# Mutational analysis of a minibinder against a Bacillota non-heme chloroperoxidase

The target was a non-heme chloroperoxidase from Bacillota: MLISLKGIDINFERLGSGKPVLILHGWGCSADTMRAVANYIAAVGREAVLLDFPGHGKSGKLSKPWGVDEYAELTEEFIERQKLRGCDALCHSFGARIAILLAAKDPGIFGKLIFTGAAGIRPKRGLKYYVKVYCFKLARTLSKVKFLDKLFRLTEKSGNAGSADYRALSGVMKTTFVKVVNKDLAPLLKNIGNETLLIWGSEDRETPLYMAKRMEREIKNSGLALIEGAGHFCFLDDYRRFCSIIKVMLEG

The starting design was a 63-residue minibinder: MRRTRSFSVNGLRLSYEFSYDKDGQGPYIHYVFFDADGRVLTTIRFKYPDPEQFEARLRALER

Structure prediction before any mutation:
């Protein structure tokens, strides 16, 4: 489904029925990354609501760099127009930045919060190092997708269409990413009154465990679940355990 | 105070109990998730300094 927000076509889906859970994907990901979890949420008698952020998935592209505030404003407008005020939220990585901003300024916008691999805390090693490492990991992920596509030989003649436009969009998205990660959201954590479940893989290299422990310390009503051996995508690495943990939170 | 219950969640066994701590950050609900063989998979120490949220969670856990 499509909705126009801030002049951008936003792809979204609503699965199942019942009290809604808004699902916010991570940077360089999409609603598809969260689909298995969304299907579980629908199966347990809740409504899963997924969207693709601008510049991601099937949504429209950015024409100029954004910061996290612009993404939060878009998400706030989506919540208003979809009548989702008071919904629970499940946020992965970048998606948690948006929920932190909104929940800190508007206590009633969400019900319960589930943050997994959540971003928002300024890295210890500094901004330049963090951006370099994250961009390297994103490029490696994209290379895996292109490798699999080449292996299956299913997308002939489509590979280089719009390459000049693609490079321009990469520049806007790179600048956007730098602006987003430069905003330290740690000072807002103490303003979050929501019941908040934190779920982390013990081997998360993108959002290391010290960030999870800071969030657990600063968010008043919170708890931290570790999934041993899982990485940044712990909901994929140990889907069954992740779903069992969130089911407890989603009840009530 | 302690209360212990066990029930099944997606084929995993969940046990929980709660306690009061004098560190000023409690009360707490402690969750323990077990596999089918009774091994501990995950634990959660969930703090609830807001008494309304604590009571709401306890009521939800009571069925």
């Amino acid at each position: 489904m499509l909705i126009s927000l801030k002049g951008i076509d936003i792809n979204f889906e609503r699965l199942g029925s019942g009290k809604p859970v808004l699902i916010l994907h991570g940077w360089g990901c999409s609603a598809d990354t969260m689909r298995a979890v969304a299907n579980y949420i629908a199966a347990v008698g809740r409504e899963a609501v997924l969207l693709d952020f601008p510049g991601h998935g099937k949504s429209g592209k950015l024409s100029k760099p954004w910061g996290v505030d612009e993404y939060a404003e878009l998400t706030e407008e989506f919540i208003e127009r979809q009548k989702l005020r008071g919904c629970d939220a499940l946020c992965h990585s970048f998606g948690a930045r948006i929920a932190i901003l909104l929940a800190a300024k508007d206590p009633g916008i969400f019900g319960k919060l589930i943050f997994t691999g959540a971003a928002g805390i300024r890295p210890k090693r500094g901004l330049k190092y963090y951006v370099k490492v994250y961009c390297f990991k994103l490029a490696r992920t994209l290379s895996k997708v292109k490798f699999l596509d080449k292996l299956f030989r299913l997308t002939e003649k489509s590979g280089n269409a719009g390459s000049a436009d693609y490079r321009a969009l990469s520049g806007v998205m790179k600048t956007t990413f730098v602006k987003v990660v430069n905003k330290d959201l740690a000072p807002l954590l103490k303003n979050i009154g929501n019941e908040t479940l934190l779920i982390w893989g013990s081997e998360d290299r993108e959002t290391p465990l010290y960030m999870a422990k800071r969030m657990e310390r600063e968010i008043k009503n919170s708890g931290l679940a570790l999934i041993e051996g899982a990485g940044h995508f712990c909901f994929l690495d140990d889907y069954r355990r992740f779903c069992s943990i969130i089911k407890v939170m989603l009840e009530g | 105070m302690r209360r212990t219950r066990s029930f099944s969640v997606n084929g995993l066994r969940l046990s929980y109990e709660f306690s009061y701590d004098k560190d000023g950050q409690g009360p707490y609900i402690h969750y323990v998730f077990f596999d089918a063989d009774g091994r501990v998979l995950t634990t959660i120490r969930f703090k609830y300094p807001d008494p309304e949220q604590f009571e709401a969670r306890l009521r939800a856990l009571e069925r």

The site comprised a target strand running from Asn221 to Leu226, the neighbouring segment around Glu195, and a helix bearing Arg240, Ser244, Ile245 and Val248. The binder's fourth strand lay along the target strand, its first and third strands met the target helix, and its own helix approached Glu195. All structures and binding effects described here are model predictions, and experiments might show otherwise.

## 1. Positions 47 and 60

Arginine in place of Lys47, with valine in place of Ala60, was expected to enhance affinity. Arg47 kept the lysine's hydrogen bonds to the backbone of target Glu216 and Ser222 and also reached that of Ile219, plausibly because a guanidinium group can span several carbonyls. Val60 packed against target Glu251 and Gly252, which alanine had only grazed. Either mutation could have been responsible, and both were carried forward.

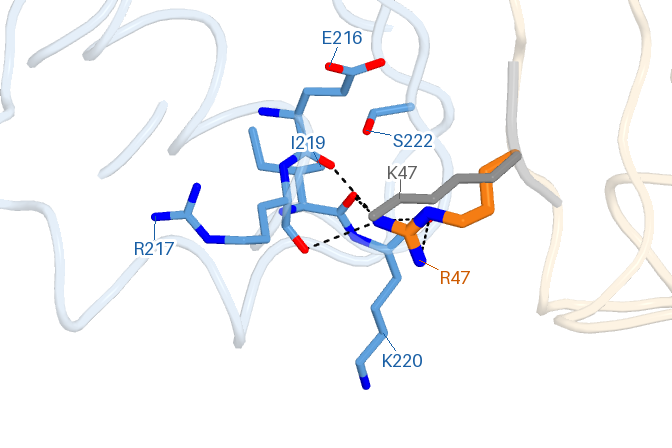
Arginine (orange) in place of Lys47 (gray), with target Glu216, Arg217, Ile219, Lys220 and Ser222 (blue). Only one of the repeated predictions is pictured each time, with dashes for its possible hydrogen bonds; the text follows the consensus of the predictions, so the two can differ.

## 2. Positions 10 and 14

Predicted binding was improved by methionine in place of Asn10 and valine in place of Leu14. Asparagine had scarcely reached target Tyr239, whereas methionine lay against both Tyr239 and Arg240, whose ring and aliphatic stem probably suit a nonpolar partner. Position 14 shifted its contact from target Arg240 to Ser244. This mutant became the running best.

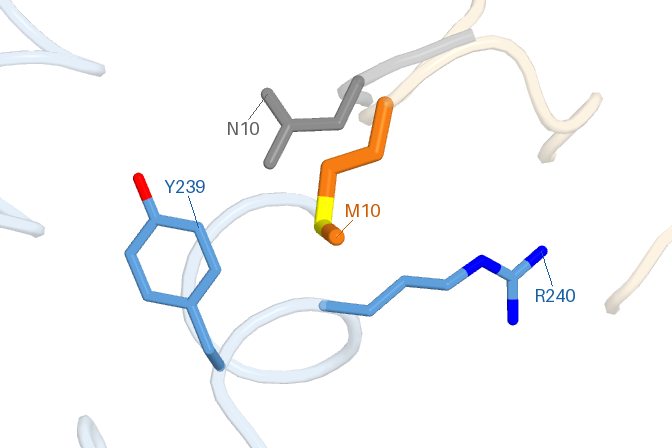
Methionine in place of Asn10, beside target Tyr239 and Arg240.

## 3. Positions 43 and 46

The mutant with proline in place of Thr43 and histidine in place of Phe46 ranked far worse. Histidine formed hydrogen bonds with target Thr196 and Asn221 but gave up much of the phenylalanine's packing, including that against Leu197. Thr43 had made little contact, yet proline may have distorted the fourth strand, since binder Leu41 and Thr42 lost their hydrogen bonds to the target.

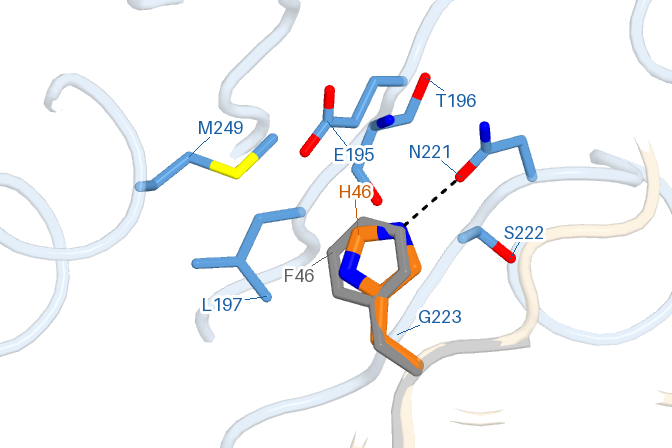
Histidine in place of Phe46, among target residues including Thr196, Leu197, Asn221 and Met249.

## 4. Positions 22 and 42

Proline in place of Lys22 and valine in place of Thr42 left predicted binding essentially unchanged. Position 22 had no lasting contact in either form. Valine lost the threonine's hydrogen bond to the backbone of target Leu226, kept Ile245 and added packing against Ala225, apparently an even exchange. Neither mutation was retained.

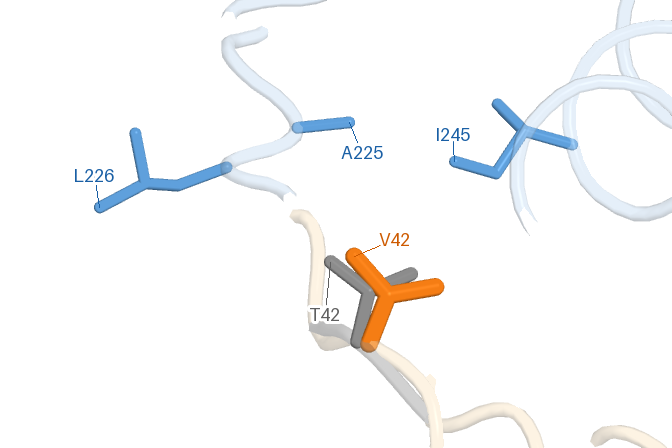
Valine in place of Thr42, with target Ala225, Leu226 and Ile245.

## 5. Positions 41 and 47

Threonine in place of Leu41, with tryptophan in place of Arg47, was computed to be unfavorable. Thr41 still engaged target Arg241. Tryptophan preserved the main-chain pairing with target Ser222 but lost the arginine's hydrogen bonds to the backbone of Glu216, Arg217, Ile219 and Lys220. That loss seemed the likelier cause, as an indole is poorly equipped to satisfy clustered carbonyls.

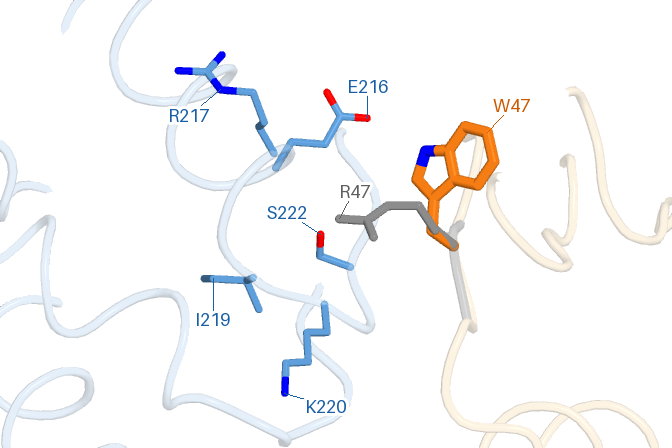
Tryptophan in place of Arg47, with target Glu216, Arg217, Ile219, Lys220 and Ser222.

## 6. Positions 10 and 14

With leucine in place of Met10 and alanine in place of Val14, the mutant ranked level with the running best and was set aside. Leucine reproduced the packing against target Tyr239 and Arg240, while alanine hardly reached Ser244. This suggested that nonpolar contact at position 10 mattered more than packing at position 14.

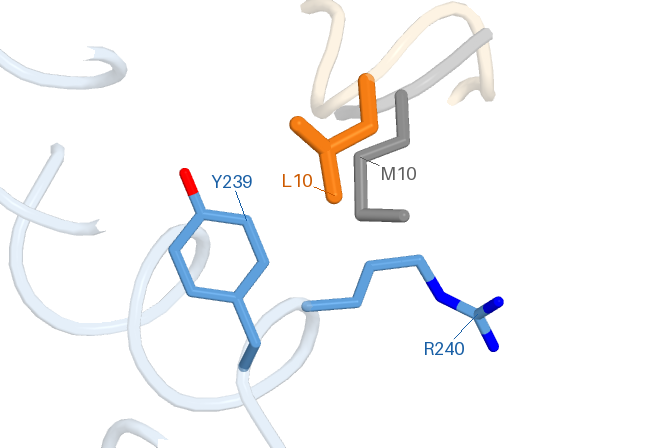
Leucine in place of Met10, beside target Tyr239 and Arg240.

## 7. Positions 7 and 50

Asparagine in place of Phe7 and tyrosine in place of Asp50 were together expected to reduce affinity. In the running best, Phe7 covered Ser244, Lys247 and Val248 on the target helix, which the small, polar asparagine merely brushed. Tyr50 packed against target Gly193 and Asn221, but a backbone hydrogen bond to Asn221 disappeared, as did some contacts of binder Phe46 and Gln53. Either region could have accounted for the decline.

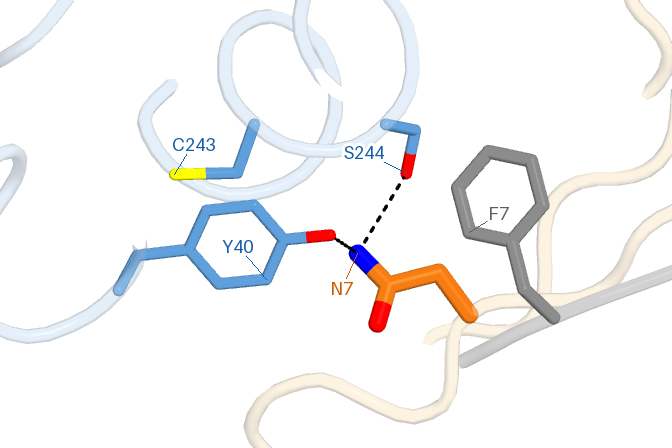
Asparagine in place of Phe7 near target Tyr40, Cys243 and Ser244, with the old binder superimposed on the new pose.

## 8. Positions 49 and 57

Arginine in place of Pro49, with glutamine in place of Arg57, was computed to be about neutral. Arg49 stayed in contact with target Lys220 and Asn221. Glutamine gave up the salt bridge to target Glu195 and hydrogen bonds to the backbone of Met249 and Glu251, but it hydrogen-bonded to Lys112, whose positive charge had been close to the arginine's. Relief of that repulsion may have offset the losses. The running best stood.

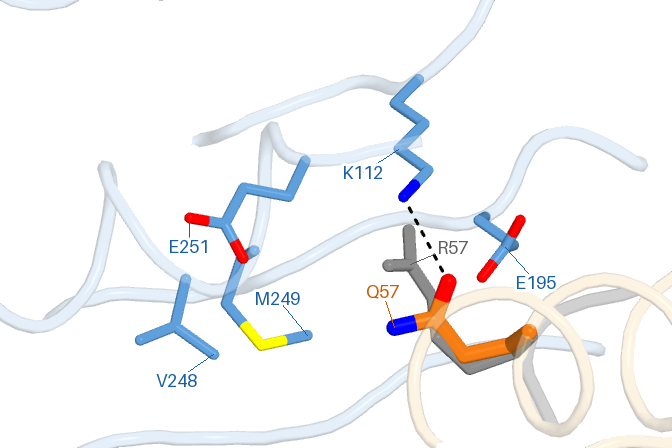
Glutamine in place of Arg57, with target Lys112, Glu195, Val248, Met249 and Glu251.

## 9. Positions 13 and 33

Predicted binding was much the same with lysine in place of Arg13 and leucine in place of Phe33. Neither residue at position 13 engaged the target consistently. Leucine maintained the packing against target Ile245 and Val248 and added Ser244, so this patch did not appear to require an aromatic ring. The pair was not kept.

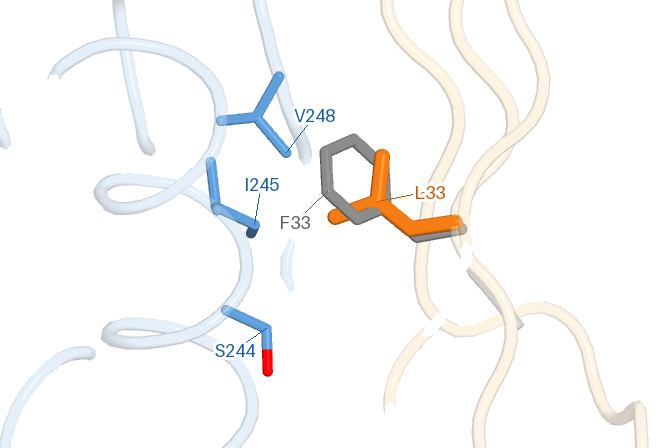
Leucine in place of Phe33, beside target Ser244, Ile245 and Val248.

## 10. Positions 7 and 42

Tryptophan in place of Phe7, with valine in place of Thr42, was expected neither to help nor to hurt, and was not adopted. Tryptophan covered the same stretch of target helix and hydrogen-bonded to target Tyr40, although binder Val9, Met10 and Val14 lost or shifted contacts, perhaps to accommodate the larger ring. Val42 again traded a hydrogen bond for packing.

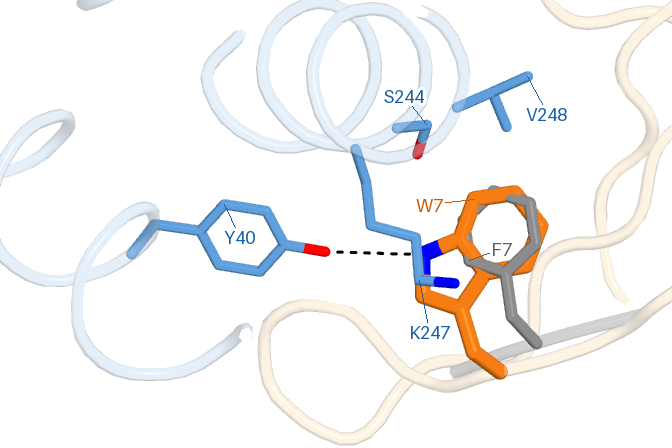
Tryptophan in place of Phe7, with target Tyr40, Ser244, Lys247 and Val248.

## 11. Positions 7 and 53

Leucine in place of Phe7 and aspartate in place of Gln53 greatly reduced predicted binding. Leucine reached only Lys247 of the target. Aspartate lost the glutamine's hydrogen bonds to the backbone of target Gly193 and Glu195, and binder Arg57 lost its salt bridge. A carboxylate cannot donate hydrogen bonds and may have been repelled by Glu195, compounding the poorer packing at position 7.

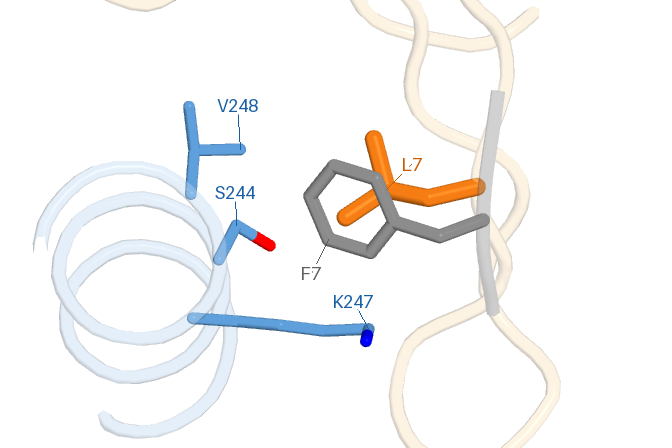
Leucine in place of Phe7, beside target Ser244, Lys247 and Val248.

## 12. Positions 53 and 57

The mutant carrying arginine in place of Gln53 and tyrosine in place of Arg57 ranked far worse. The original pair had tied the binder's helix to target Gly193, Glu195, Met249 and Glu251. The mutant could not be placed reliably on the target, so there were no new contacts to explain the result.

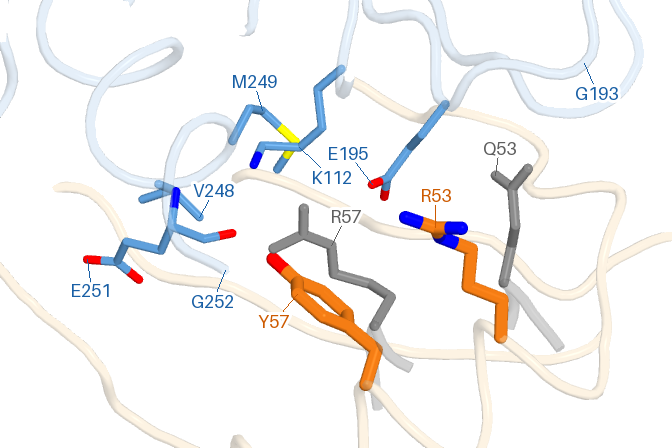
Arginine in place of Gln53 and tyrosine in place of Arg57, superimposed on the earlier pose near target Lys112, Gly193, Glu195 and Glu251.

## 13. Positions 47 and 57

Leucine in place of Arg47, with tyrosine in place of Arg57, was computed to be strongly unfavorable. Its binding geometry was uncertain. A leucine side chain cannot supply the hydrogen bonds that Arg47 made to the target backbone around Ile219, but tyrosine, shared with the preceding mutant, could equally have contributed.

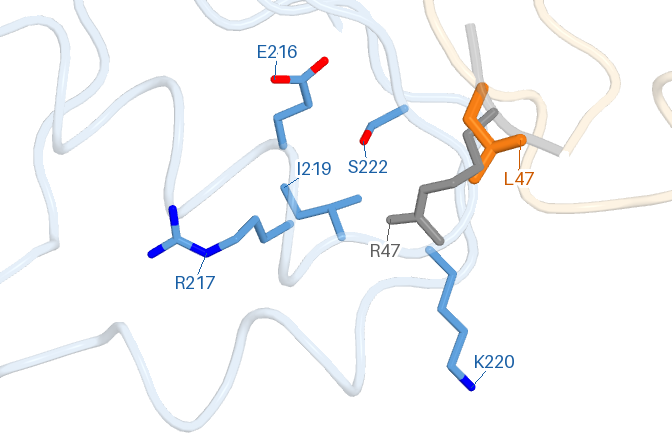
Leucine in place of Arg47, superimposed on the earlier pose beside target Glu216, Arg217, Ile219, Lys220 and Ser222.

## 14. Positions 53 and 57

Asparagine in place of Gln53 and threonine in place of Arg57 were expected to reduce affinity sharply. No dependable model of the complex emerged. Both replacements were polar but shorter, so an inability to reach target Glu195 and its surroundings was a possible, unconfirmed explanation.

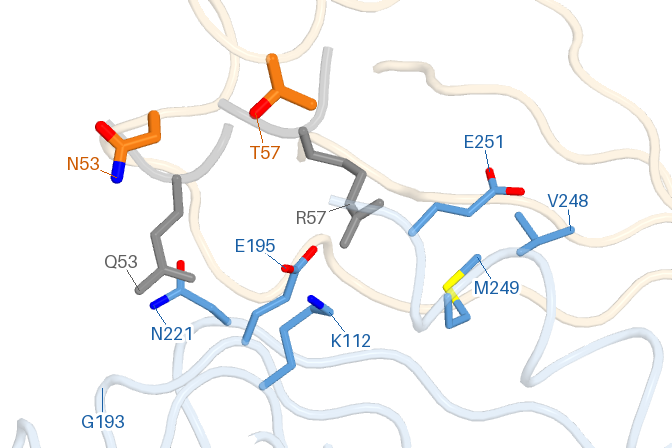
Asparagine in place of Gln53 and threonine in place of Arg57, overlaid on the earlier pose near target Gly193, Glu195, Asn221 and Glu251.

## 15. Positions 7 and 60

Proline in place of Phe7, with serine in place of Val60, was expected to hurt. Proline kept none of the phenylalanine's packing against the target helix, and serine only skimmed target Glu251 and Gly252. Binder Val9 and Met10 also lost contacts while Leu12 gained some, suggesting that the first strand and its loop had shifted.

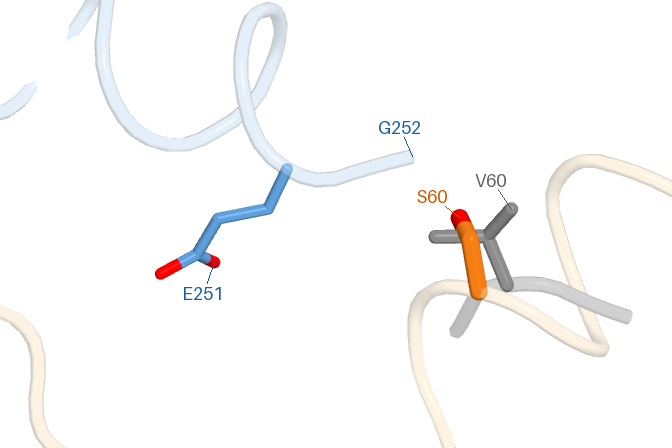
Serine in place of Val60, beside target Glu251 and Gly252.

## 16. Positions 14 and 16

Predicted binding was greatly reduced by aspartate in place of Val14 and lysine in place of Tyr16. The local contacts did not explain this, since Asp14 gained a salt bridge to target Arg240 and Lys16 another to Glu251. Stripping water from these charges may have cost more than the bridges returned. Farther away, binder Asp50 and Gln53 lost hydrogen bonds to target Asn221 and Glu195, respectively, although Gln53 gained one to Asn221.

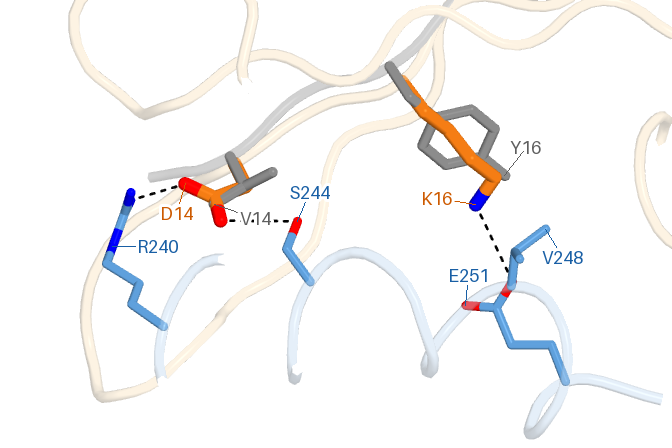
Aspartate in place of Val14 and lysine in place of Tyr16, with target Arg240, Ser244, Val248 and Glu251.

## The resulting design and the target's preferences

The best design overall was mutant 2, which carried Met10, Val14, Arg47 and Val60, ranked better than the start and had a confidently predicted interface: MRRTRSFSVMGLRVSYEFSYDKDGQGPYIHYVFFDADGRVLTTIRFRYPDPEQFEARLRVLER

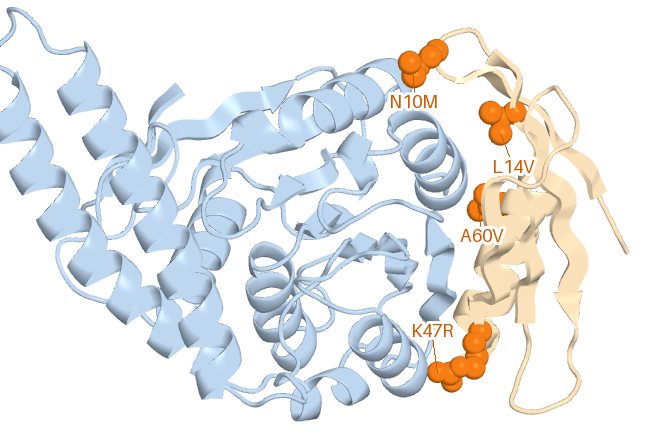
The final complex, with the target pale blue, the binder pale orange and the side chains that differ from the start as orange spheres.

Because mutations came in pairs, preferences at individual positions remained inferences. Along the target strand, the predictions favored an undistorted partner strand carrying phenylalanine at binder position 46, against target Leu197 and Met249, and arginine at 47, bonding to the target backbone between Glu216 and Lys220. Over the target helix and C-terminus, they favored an aromatic residue at binder position 7, methionine or leucine at 10, a small nonpolar residue at 14, phenylalanine or leucine at 33, and valine at 60. Position 42 accepted threonine or valine.

Near target Glu195, the predictions favored long polar side chains on the binder: glutamine at 53 and arginine at 57, where glutamine was tolerated alongside Arg49. Every mutant that replaced Gln53, or put tyrosine or threonine at 57, ranked far worse. The predictions also argued against proline in the contacting strands, and against exchanging nonpolar packing for polar or charged groups, even when these formed new hydrogen bonds or salt bridges.